A lysine near the C terminus of 50S ribosomal protein L29 from Fusobacterium marked the site studied here, placing a positive charge beside a largely helical patch rich in isoleucine. This protein was the target for a series of nanobody (VHH) designs. All structures were computer models, and all effects on binding were predicted from them rather than measured.

The target sequence was: MTKLESTKKAICGQLGIKNREMVEEKLNSLAIDMLKRKNFLKKMNMTGKKNIEELSEKYTEITGRIIQKIKEINGIL

The starting nanobody was: QLQLVESGGGLVQAGGSMRLSCAASRNLDDYMVGWHRQAPGKQRELVAKILDSVANYADSVKGRFTISRDNTKNTVYLQMNSLKVEDTAVYYCAALDLALFKTYWGQGTQVTVSS

Predicted complex (target, then binder):
């Protein structure tokens, strides 16, 4: 099972999504953003203090997109 | 850490009504909040959830149960009408932090519907 597929399954469980087909494209987009955010966190843990502020700003930006995409999916359901 | 405390459960006759409350330790604006229930020997199931003003319900409770919230009191409610014996379960309040994608659970409150 791919990271993308396992992430989408976890999202469906947490959001209570029964009919995945209705939201498949938005679910893909949300899962990709969650994986991107996980990578930013990983970089922040590996990086010296010099890059922390820039990575933190990007983490915050993608978190905002994640929240918005969750709201969009919930509005369809 | 978000803390959730359920109240309002108890014994009720079939056909009766009951309102559950879930008091949160902080504001719930960025949370998807819901009620789940677990009957003995069964898996926990979603009963109702609400995000902003959009509510969703399990088919088994549509038309009988209403989820609502009072943002000024950091409290979520589940109004249960026309109760049936099969509604007997422990009811749990849950809140999903949209930013962290982490769900917080209350301790549960028992609802028992007698015929």
């Amino acid at each position: 099972m791919t990271k993308l597929e396992s992430t989408k399954k976890a999202i469906c469980g947490q959001l209570g999504i029964k009919n995945r087909e209705m939201v498949e494209e938005k679910l893909n987009s949300l899962a990709i953003d969650m994986l991107k955010r996980k990578n930013f966190l990983k970089k922040m843990n590996m990086t010296g203090k010099k890059n922390i502020e820039e990575l933190s700003e990007k983490y915050t930006e993608i978190t905002g997109r994640i929240i918005q995409k969750i709201k969009e999916i919930n509005g369809i359901l | 850490q978000l803390q959730l405390v359920e109240s309002g459960g108890g014994l009720v006759q079939a056909g009766g009504s009951m309102r559950l409350s879930c008091a949160a330790s902080r504001n719930l604006d960025d949370y998807m909040v819901g009620w789940h229930r677990q009957a003995p020997g069964k898996q926990r199931e979603l009963v109702a959830k609400i995000l902003d003003s959009v509510a969703n319900y399990a088919d088994s409770v549509k038309g009988r149960f209403t989820i609502s919230r009072d943002n000024t009191k950091n409290t979520v409610y589940l109004q249960m009408n026309s109760l049936k014996v099969e509604d007997t379960a422990v009811y749990y309040c849950a809140a999903l932090d949209l930013a962290l994608f982490k769900t917080y659970w209350g301790q549960g409150t028992q609802v028992t519907v007698s015929s």

Residues were numbered sequentially along each chain, not by an antibody scheme. Every mutation was made in the binder.

## Design 1: position 32

M32->I replaced a CDR1 methionine that rested against target L15. The design was predicted to bind more tightly than the starting nanobody and became the best design so far. I32 only grazed target L15, I70 and N74, but binder L98 gained packing against target K71, so the benefit may have been indirect.

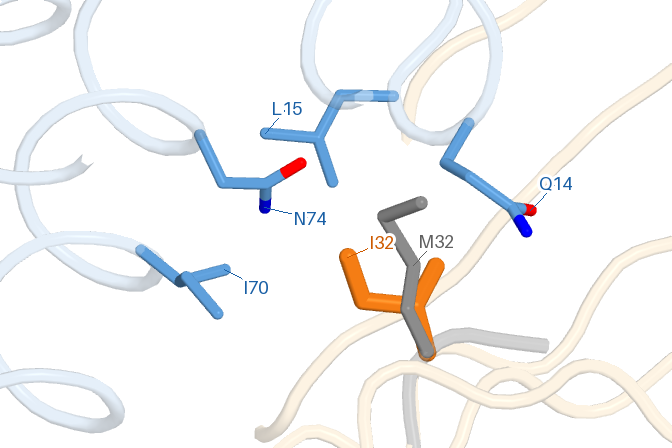
M32->I beside target Q14, L15, I70 and N74, with the old side chain in gray, the new one in orange and target residues in blue. Dashes in these pictures mark polar contacts in a single prediction; some don't hold up in repeat predictions, and the text doesn't count them.

## Design 2: position 101

F101->L removed a CDR3 aromatic ring that lay against target I11, Q14, M34 and I70. Predicted binding was essentially unchanged, and the mutation was not kept. L101 retained the packing with M34 and I70, while binder K49 lost its hydrogen bond to the target L15 backbone. A smaller hydrophobic side chain apparently sufficed.

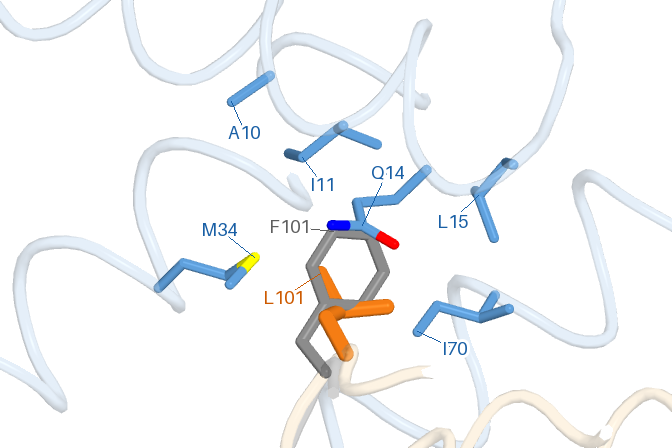
F101->L among target I11, Q14, L15, M34 and I70.

## Design 3: position 49

K49->H altered a CDR2 lysine that hydrogen-bonded to target N74 and the target L15 backbone. The design underperformed the best design so far in silico. H49 merely brushed both residues, suggesting that the shorter histidine could not reach partners that mattered in this background.

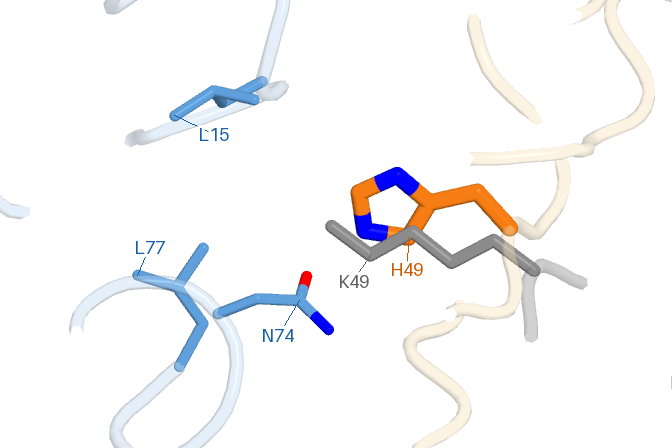
K49->H near target L15, N74 and L77.

## Design 4: position 101

F101->I put isoleucine in place of the ring contacting target I11, Q14, M34 and I70. This design was predicted to bind far more weakly, and no reliable model of its complex emerged. Since leucine had been tolerated, shape was a likelier cause than size: isoleucine branches next to the backbone and may have fitted poorly.

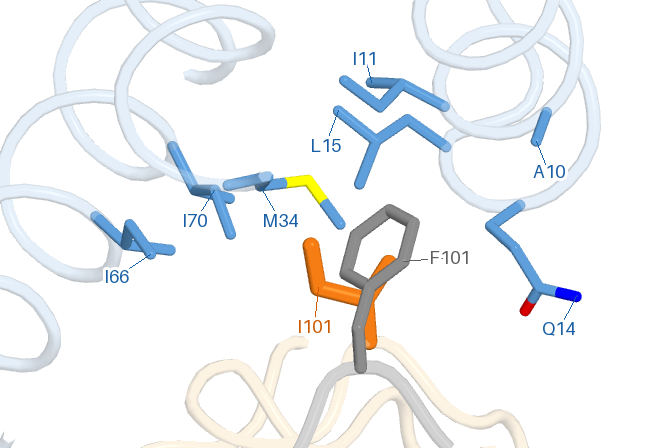
F101->I with target I11, Q14, M34, I66 and I70.

## Design 5: positions 30 and 54

D30->N + V54->L changed a CDR1 aspartate, salt-bridged to target K71, and a CDR2 valine in faint contact with target N74. The pair outperformed the best design so far in silico and was carried forward. N30 hydrogen-bonded to K71 and packed against target I67, L54 skimmed target N74 and G75, and binder K49 lost its bond to the target L15 backbone. A neutral amide may have suited the edge of a hydrophobic patch better than a charge, although neither mutation was tested alone.

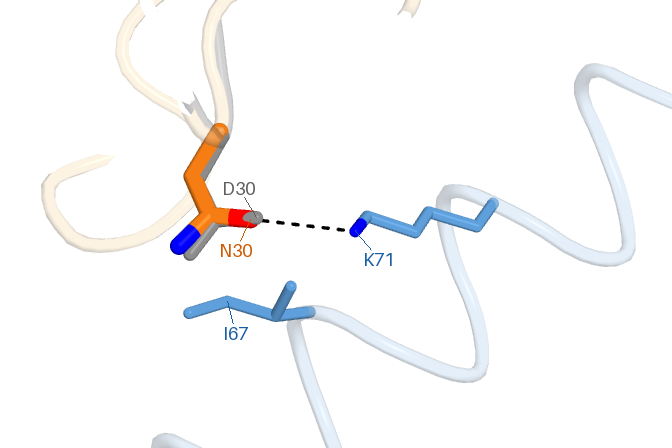
D30->N next to target I67 and K71.

## Design 6: position 32

I32->R introduced a long, charged side chain where isoleucine now leaned on target N74. Binding was predicted to be tighter, and this became the best design so far. R32 packed against target L15 and hydrogen-bonded to N74 and to the backbone of target Q14 and L15. Its guanidinium group, which can donate hydrogen bonds in several directions, probably helped by bridging these separate stretches of the target.

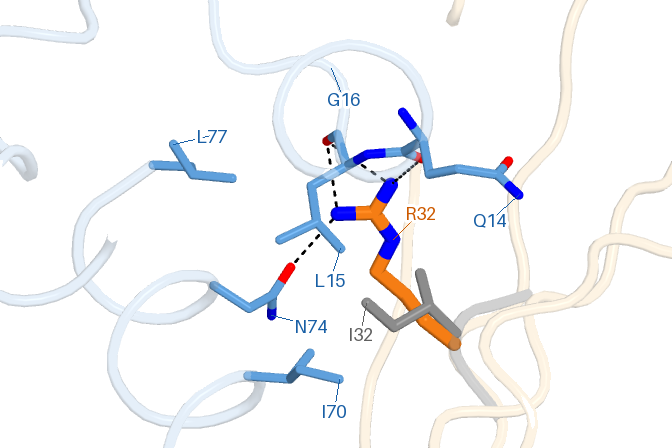
I32->R amid target Q14, L15, G16 and N74.

## Design 7: positions 51 and 96

L51->G + L96->I affected a CDR2 leucine packed against target K71 and N74 and a CDR3 leucine lightly touching target Q14 and L15. The design underperformed badly in silico and could not be placed on the target with confidence. Loss of the L51 side chain was a plausible cause, but its effect could not be separated from that of I96.

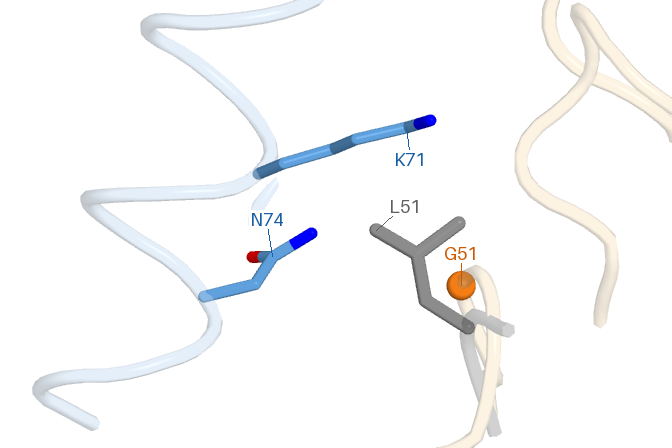
L51->G facing target K71 and N74.

## Design 8: position 32

R32->K exchanged one positive residue for another at the position linking target Q14, L15 and N74. The design was predicted to bind much more weakly. K32 kept only the hydrogen bond to N74. Binder D52 gained packing against target K71, but hydrogen bonds were lost from binder K49 to N74 and from binder T103 and the F101 backbone to Q14. Charge alone seemed unable to replace arginine's broad hydrogen-bonding group.

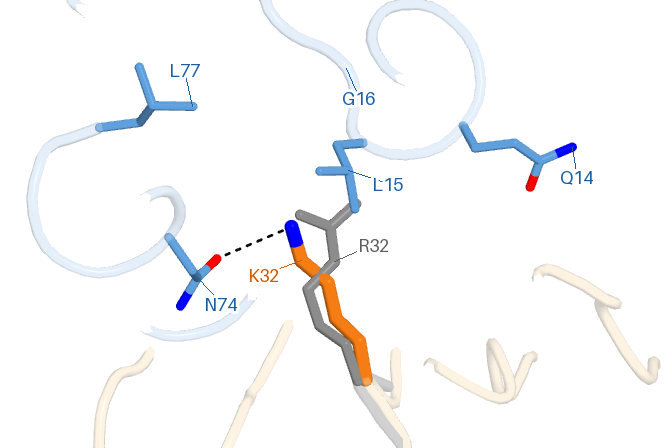
R32->K alongside target Q14, L15, G16 and N74.

## Design 9: positions 32 and 102

R32->L + K102->V put hydrophobic residues in place of the arginine bonded to target Q14, L15 and N74 and a CDR3 lysine that just reached Q14. Predicted binding was far weaker than for the best design so far. L32 made only glancing contact with L15 and N74, and V102 had no consistent partner. Leucine's inability to form side-chain hydrogen bonds probably contributed, though V102 may also have played a part.

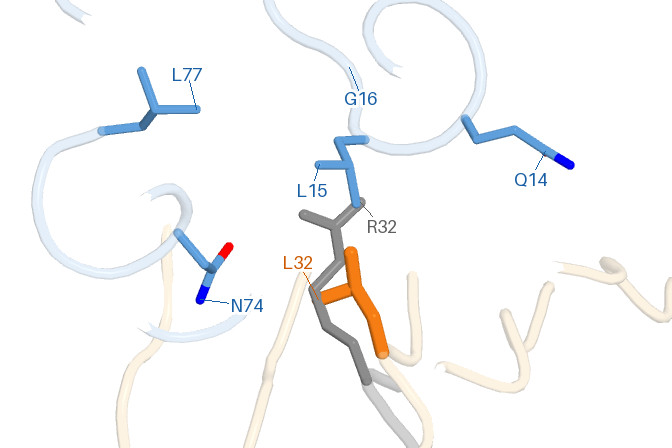
R32->L near target Q14, L15, N74 and L77.

## Design 10: positions 32 and 102

R32->T + K102->S substituted small hydroxyl-bearing residues for the same bridging arginine and the lysine at the fringe of target Q14. The design underperformed by a wide margin in silico. Neither new residue engaged the target steadily. Binder K49 switched its hydrogen bond from target N74 to the L15 backbone, and binder L98 lost its packing with target I67 and K71. Polarity without reach appeared insufficient, although the mutations were not separated.

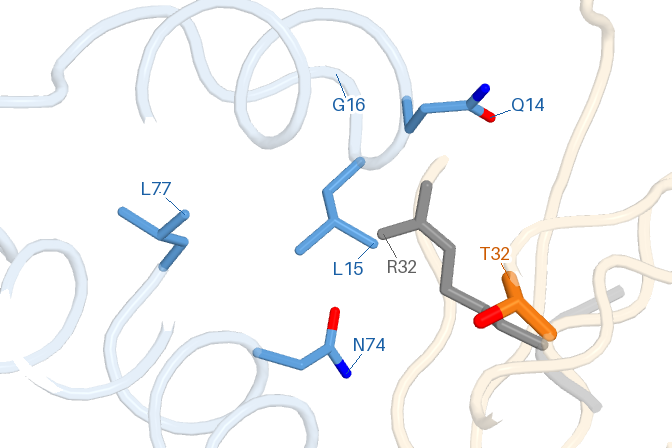
R32->T with target Q14, L15, N74 and L77.

## Design 11: position 103

T103->R lengthened a CDR3 residue that hydrogen-bonded to target Q14. The design performed about as well in silico as the best design so far, so threonine stayed. R103 bonded to both the side chain and the backbone of Q14, while the binder F101 backbone lost its own bond to that residue. The gain and the loss may have offset each other.

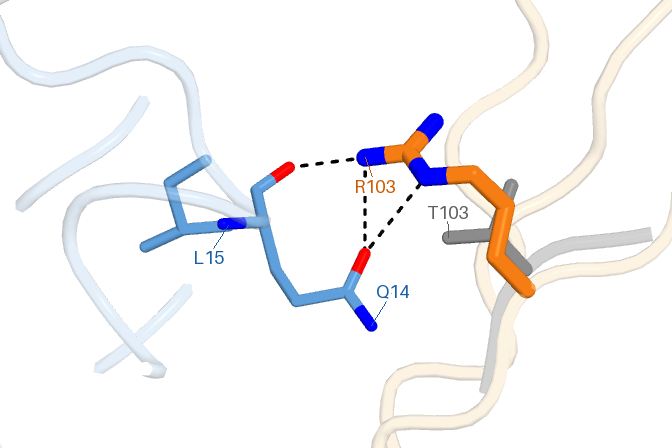
T103->R beside target Q14 and L15.

## Design 12: position 98

L98->M replaced a CDR3 leucine seated against target I67, I70 and K71. The design was predicted to bind far more weakly. M98 touched the same residues, and binder N30 lost its hydrogen bond to K71. These contacts hardly explained so large a decline, though the more flexible methionine may have fitted less snugly.

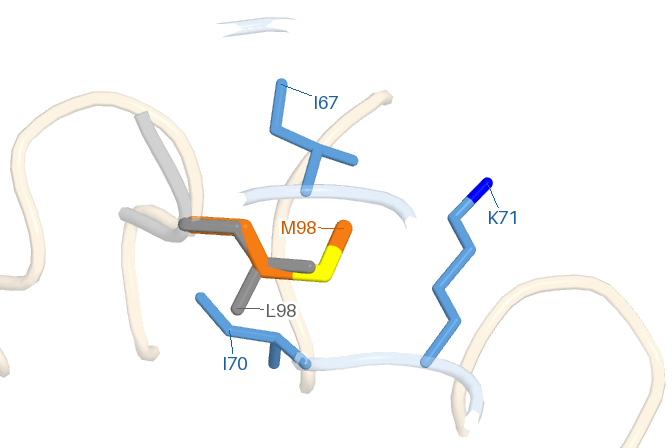
L98->M against target I67, I70 and K71.

## Design 13: position 98

L98->G deleted the side chain that covered target I67, I70 and K71. The design underperformed severely in silico, and its binding geometry was uncertain. Glycine presumably left the hydrophobic surface uncovered and may also have loosened CDR3.

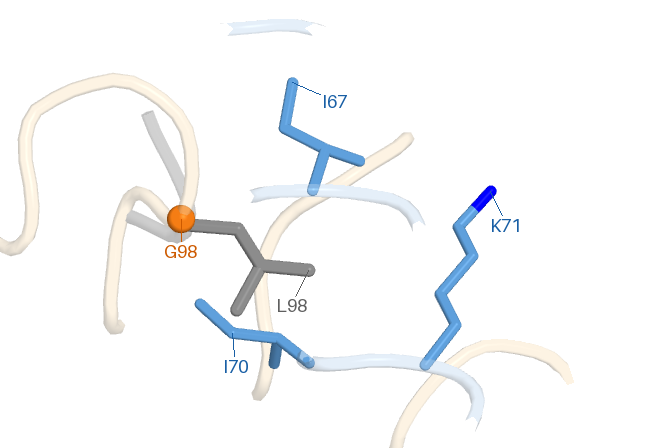
L98->G opposite target I67, I70 and K71.

## Design 14: positions 30 and 56

N30->I + N56->L made two binder asparagines hydrophobic. N30 had packed against target I67 and hydrogen-bonded to target K71, whereas N56 in CDR2 had only skirted target L77. The design was predicted to bind much more weakly and gave no dependable complex. Depriving K71 of a polar partner was one possible reason, but either mutation could have been responsible.

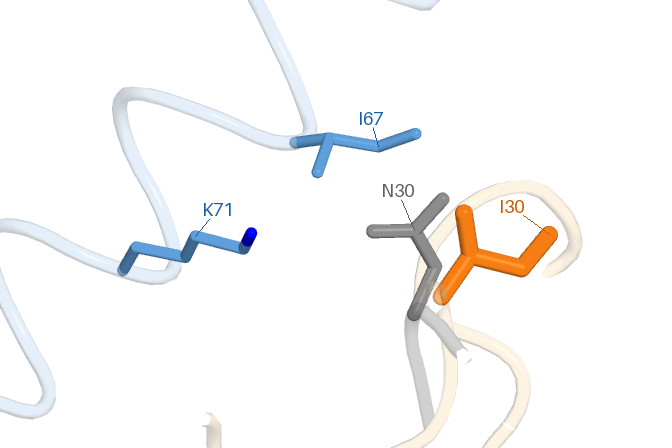
N30->I by target I67 and K71.

## Design 15: positions 49 and 101

K49->H + F101->L changed the lysine then hydrogen-bonded to target N74 and the phenylalanine that lay against target I11, Q14, L15, M34 and I70, with its backbone bonded to Q14. The design outperformed the best design so far in silico, and both mutations were kept. H49 scarcely reached N74, L101 packed against I11, Q14, M34 and I70, and binder R32 lost its bond to the Q14 backbone.

The contacts did not account for the gain. Tried singly in an earlier background, H49 had been unfavorable and L101 neutral. Perhaps R32, by engaging target L15 and N74, had since made the lysine dispensable.

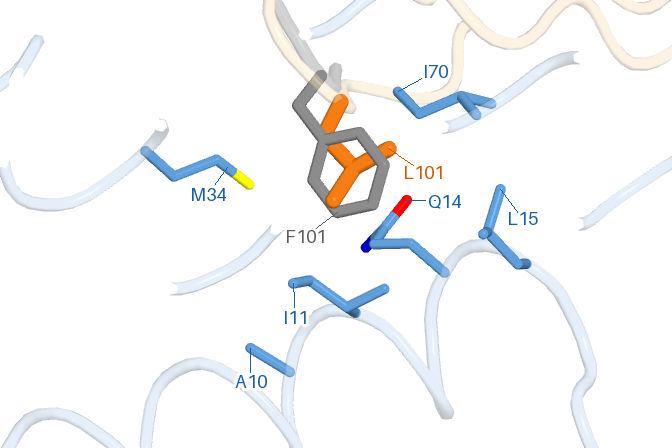
F101->L surrounded by target I11, Q14, L15, M34 and I70.

## Design 16: position 51

L51->N placed a polar residue of similar size where leucine pressed against target K71 and N74. Binding was predicted to be far weaker, and no trustworthy arrangement of the complex was obtained. This single mutation suggested that the position needed nonpolar bulk, probably to lie along the hydrocarbon part of K71.

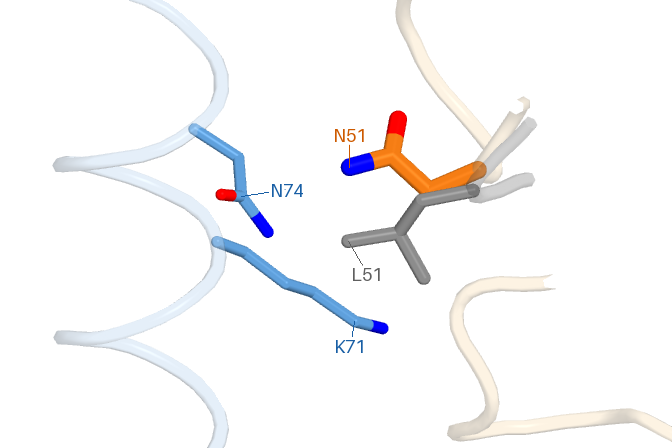
L51->N next to target K71 and N74.

## Design 17: positions 98 and 101

L98->D + L101->T replaced two CDR3 leucines, the first contacting target I67, I70 and K71 and the second target I11, Q14, M34 and I70. The design greatly underperformed the best design so far in silico and had no convincing binding mode. Burying a charge and a hydroxyl against mostly hydrophobic residues was probably costly, even with K71 nearby, but each mutation's share remained unknown.

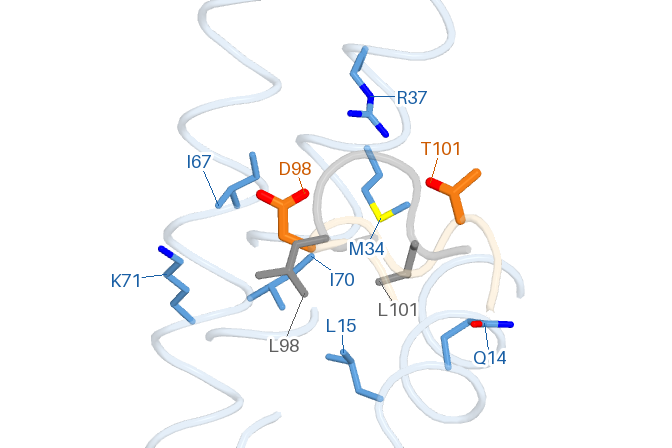
L98->D + L101->T laid onto the earlier design's pose, with target Q14, M34, R37, I67, I70 and K71.

## The resulting nanobody and the preferences of the site

Design 15 was the best overall. Relative to the starting nanobody it carried D30->N + M32->R + K49->H + V54->L + F101->L, and it was predicted to bind far more tightly, through a confidently modelled interface.

Its sequence was: QLQLVESGGGLVQAGGSMRLSCAASRNLDNYRVGWHRQAPGKQRELVAHILDSLANYADSVKGRFTISRDNTKNTVYLQMNSLKVEDTAVYYCAALDLALLKTYWGQGTQVTVSS

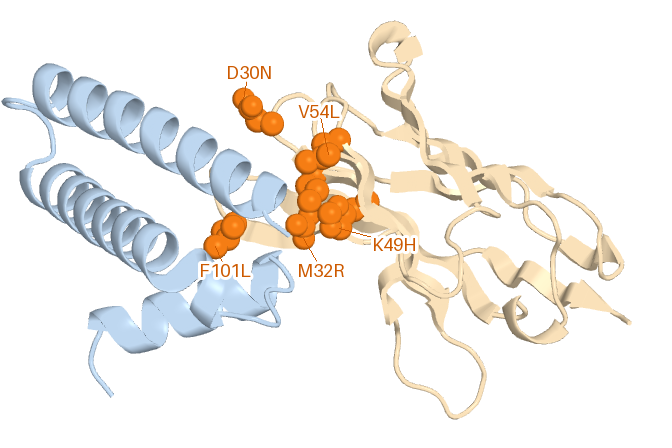
The whole final complex, with the target in pale blue, the binder in pale orange and side chains that differ from the start as orange spheres.

The predictions favored a hydrophobic center of well-defined shape. Binder L98 covered target I67, I70 and K71, binder L51 lay against target K71 and N74, and leucine or phenylalanine at binder position 101 met target I11, Q14, M34 and I70.

Around this center they favored hydrogen-bonding side chains, notably arginine at binder position 32, joining the target L15 backbone to N74. Asparagine at binder position 30, adopted as part of a pair, bonded to target K71, which also formed a salt bridge with binder D52. Further hydrogen bonds ran from binder N56 to the target L77 backbone, from the binder A99 backbone to target R37, and to target Q14 from binder position 103, where threonine and arginine served about equally.

The predictions argued against lysine in place of binder R32, methionine or glycine at 98, asparagine at 51 and isoleucine at 101. They also disfavored making 98 and 101 polar together, or 30 and 56 hydrophobic together. Overall, they favored closely fitting nonpolar side chains on the helical patch and polar groups with enough reach at its rim, with each choice judged alongside its neighbors.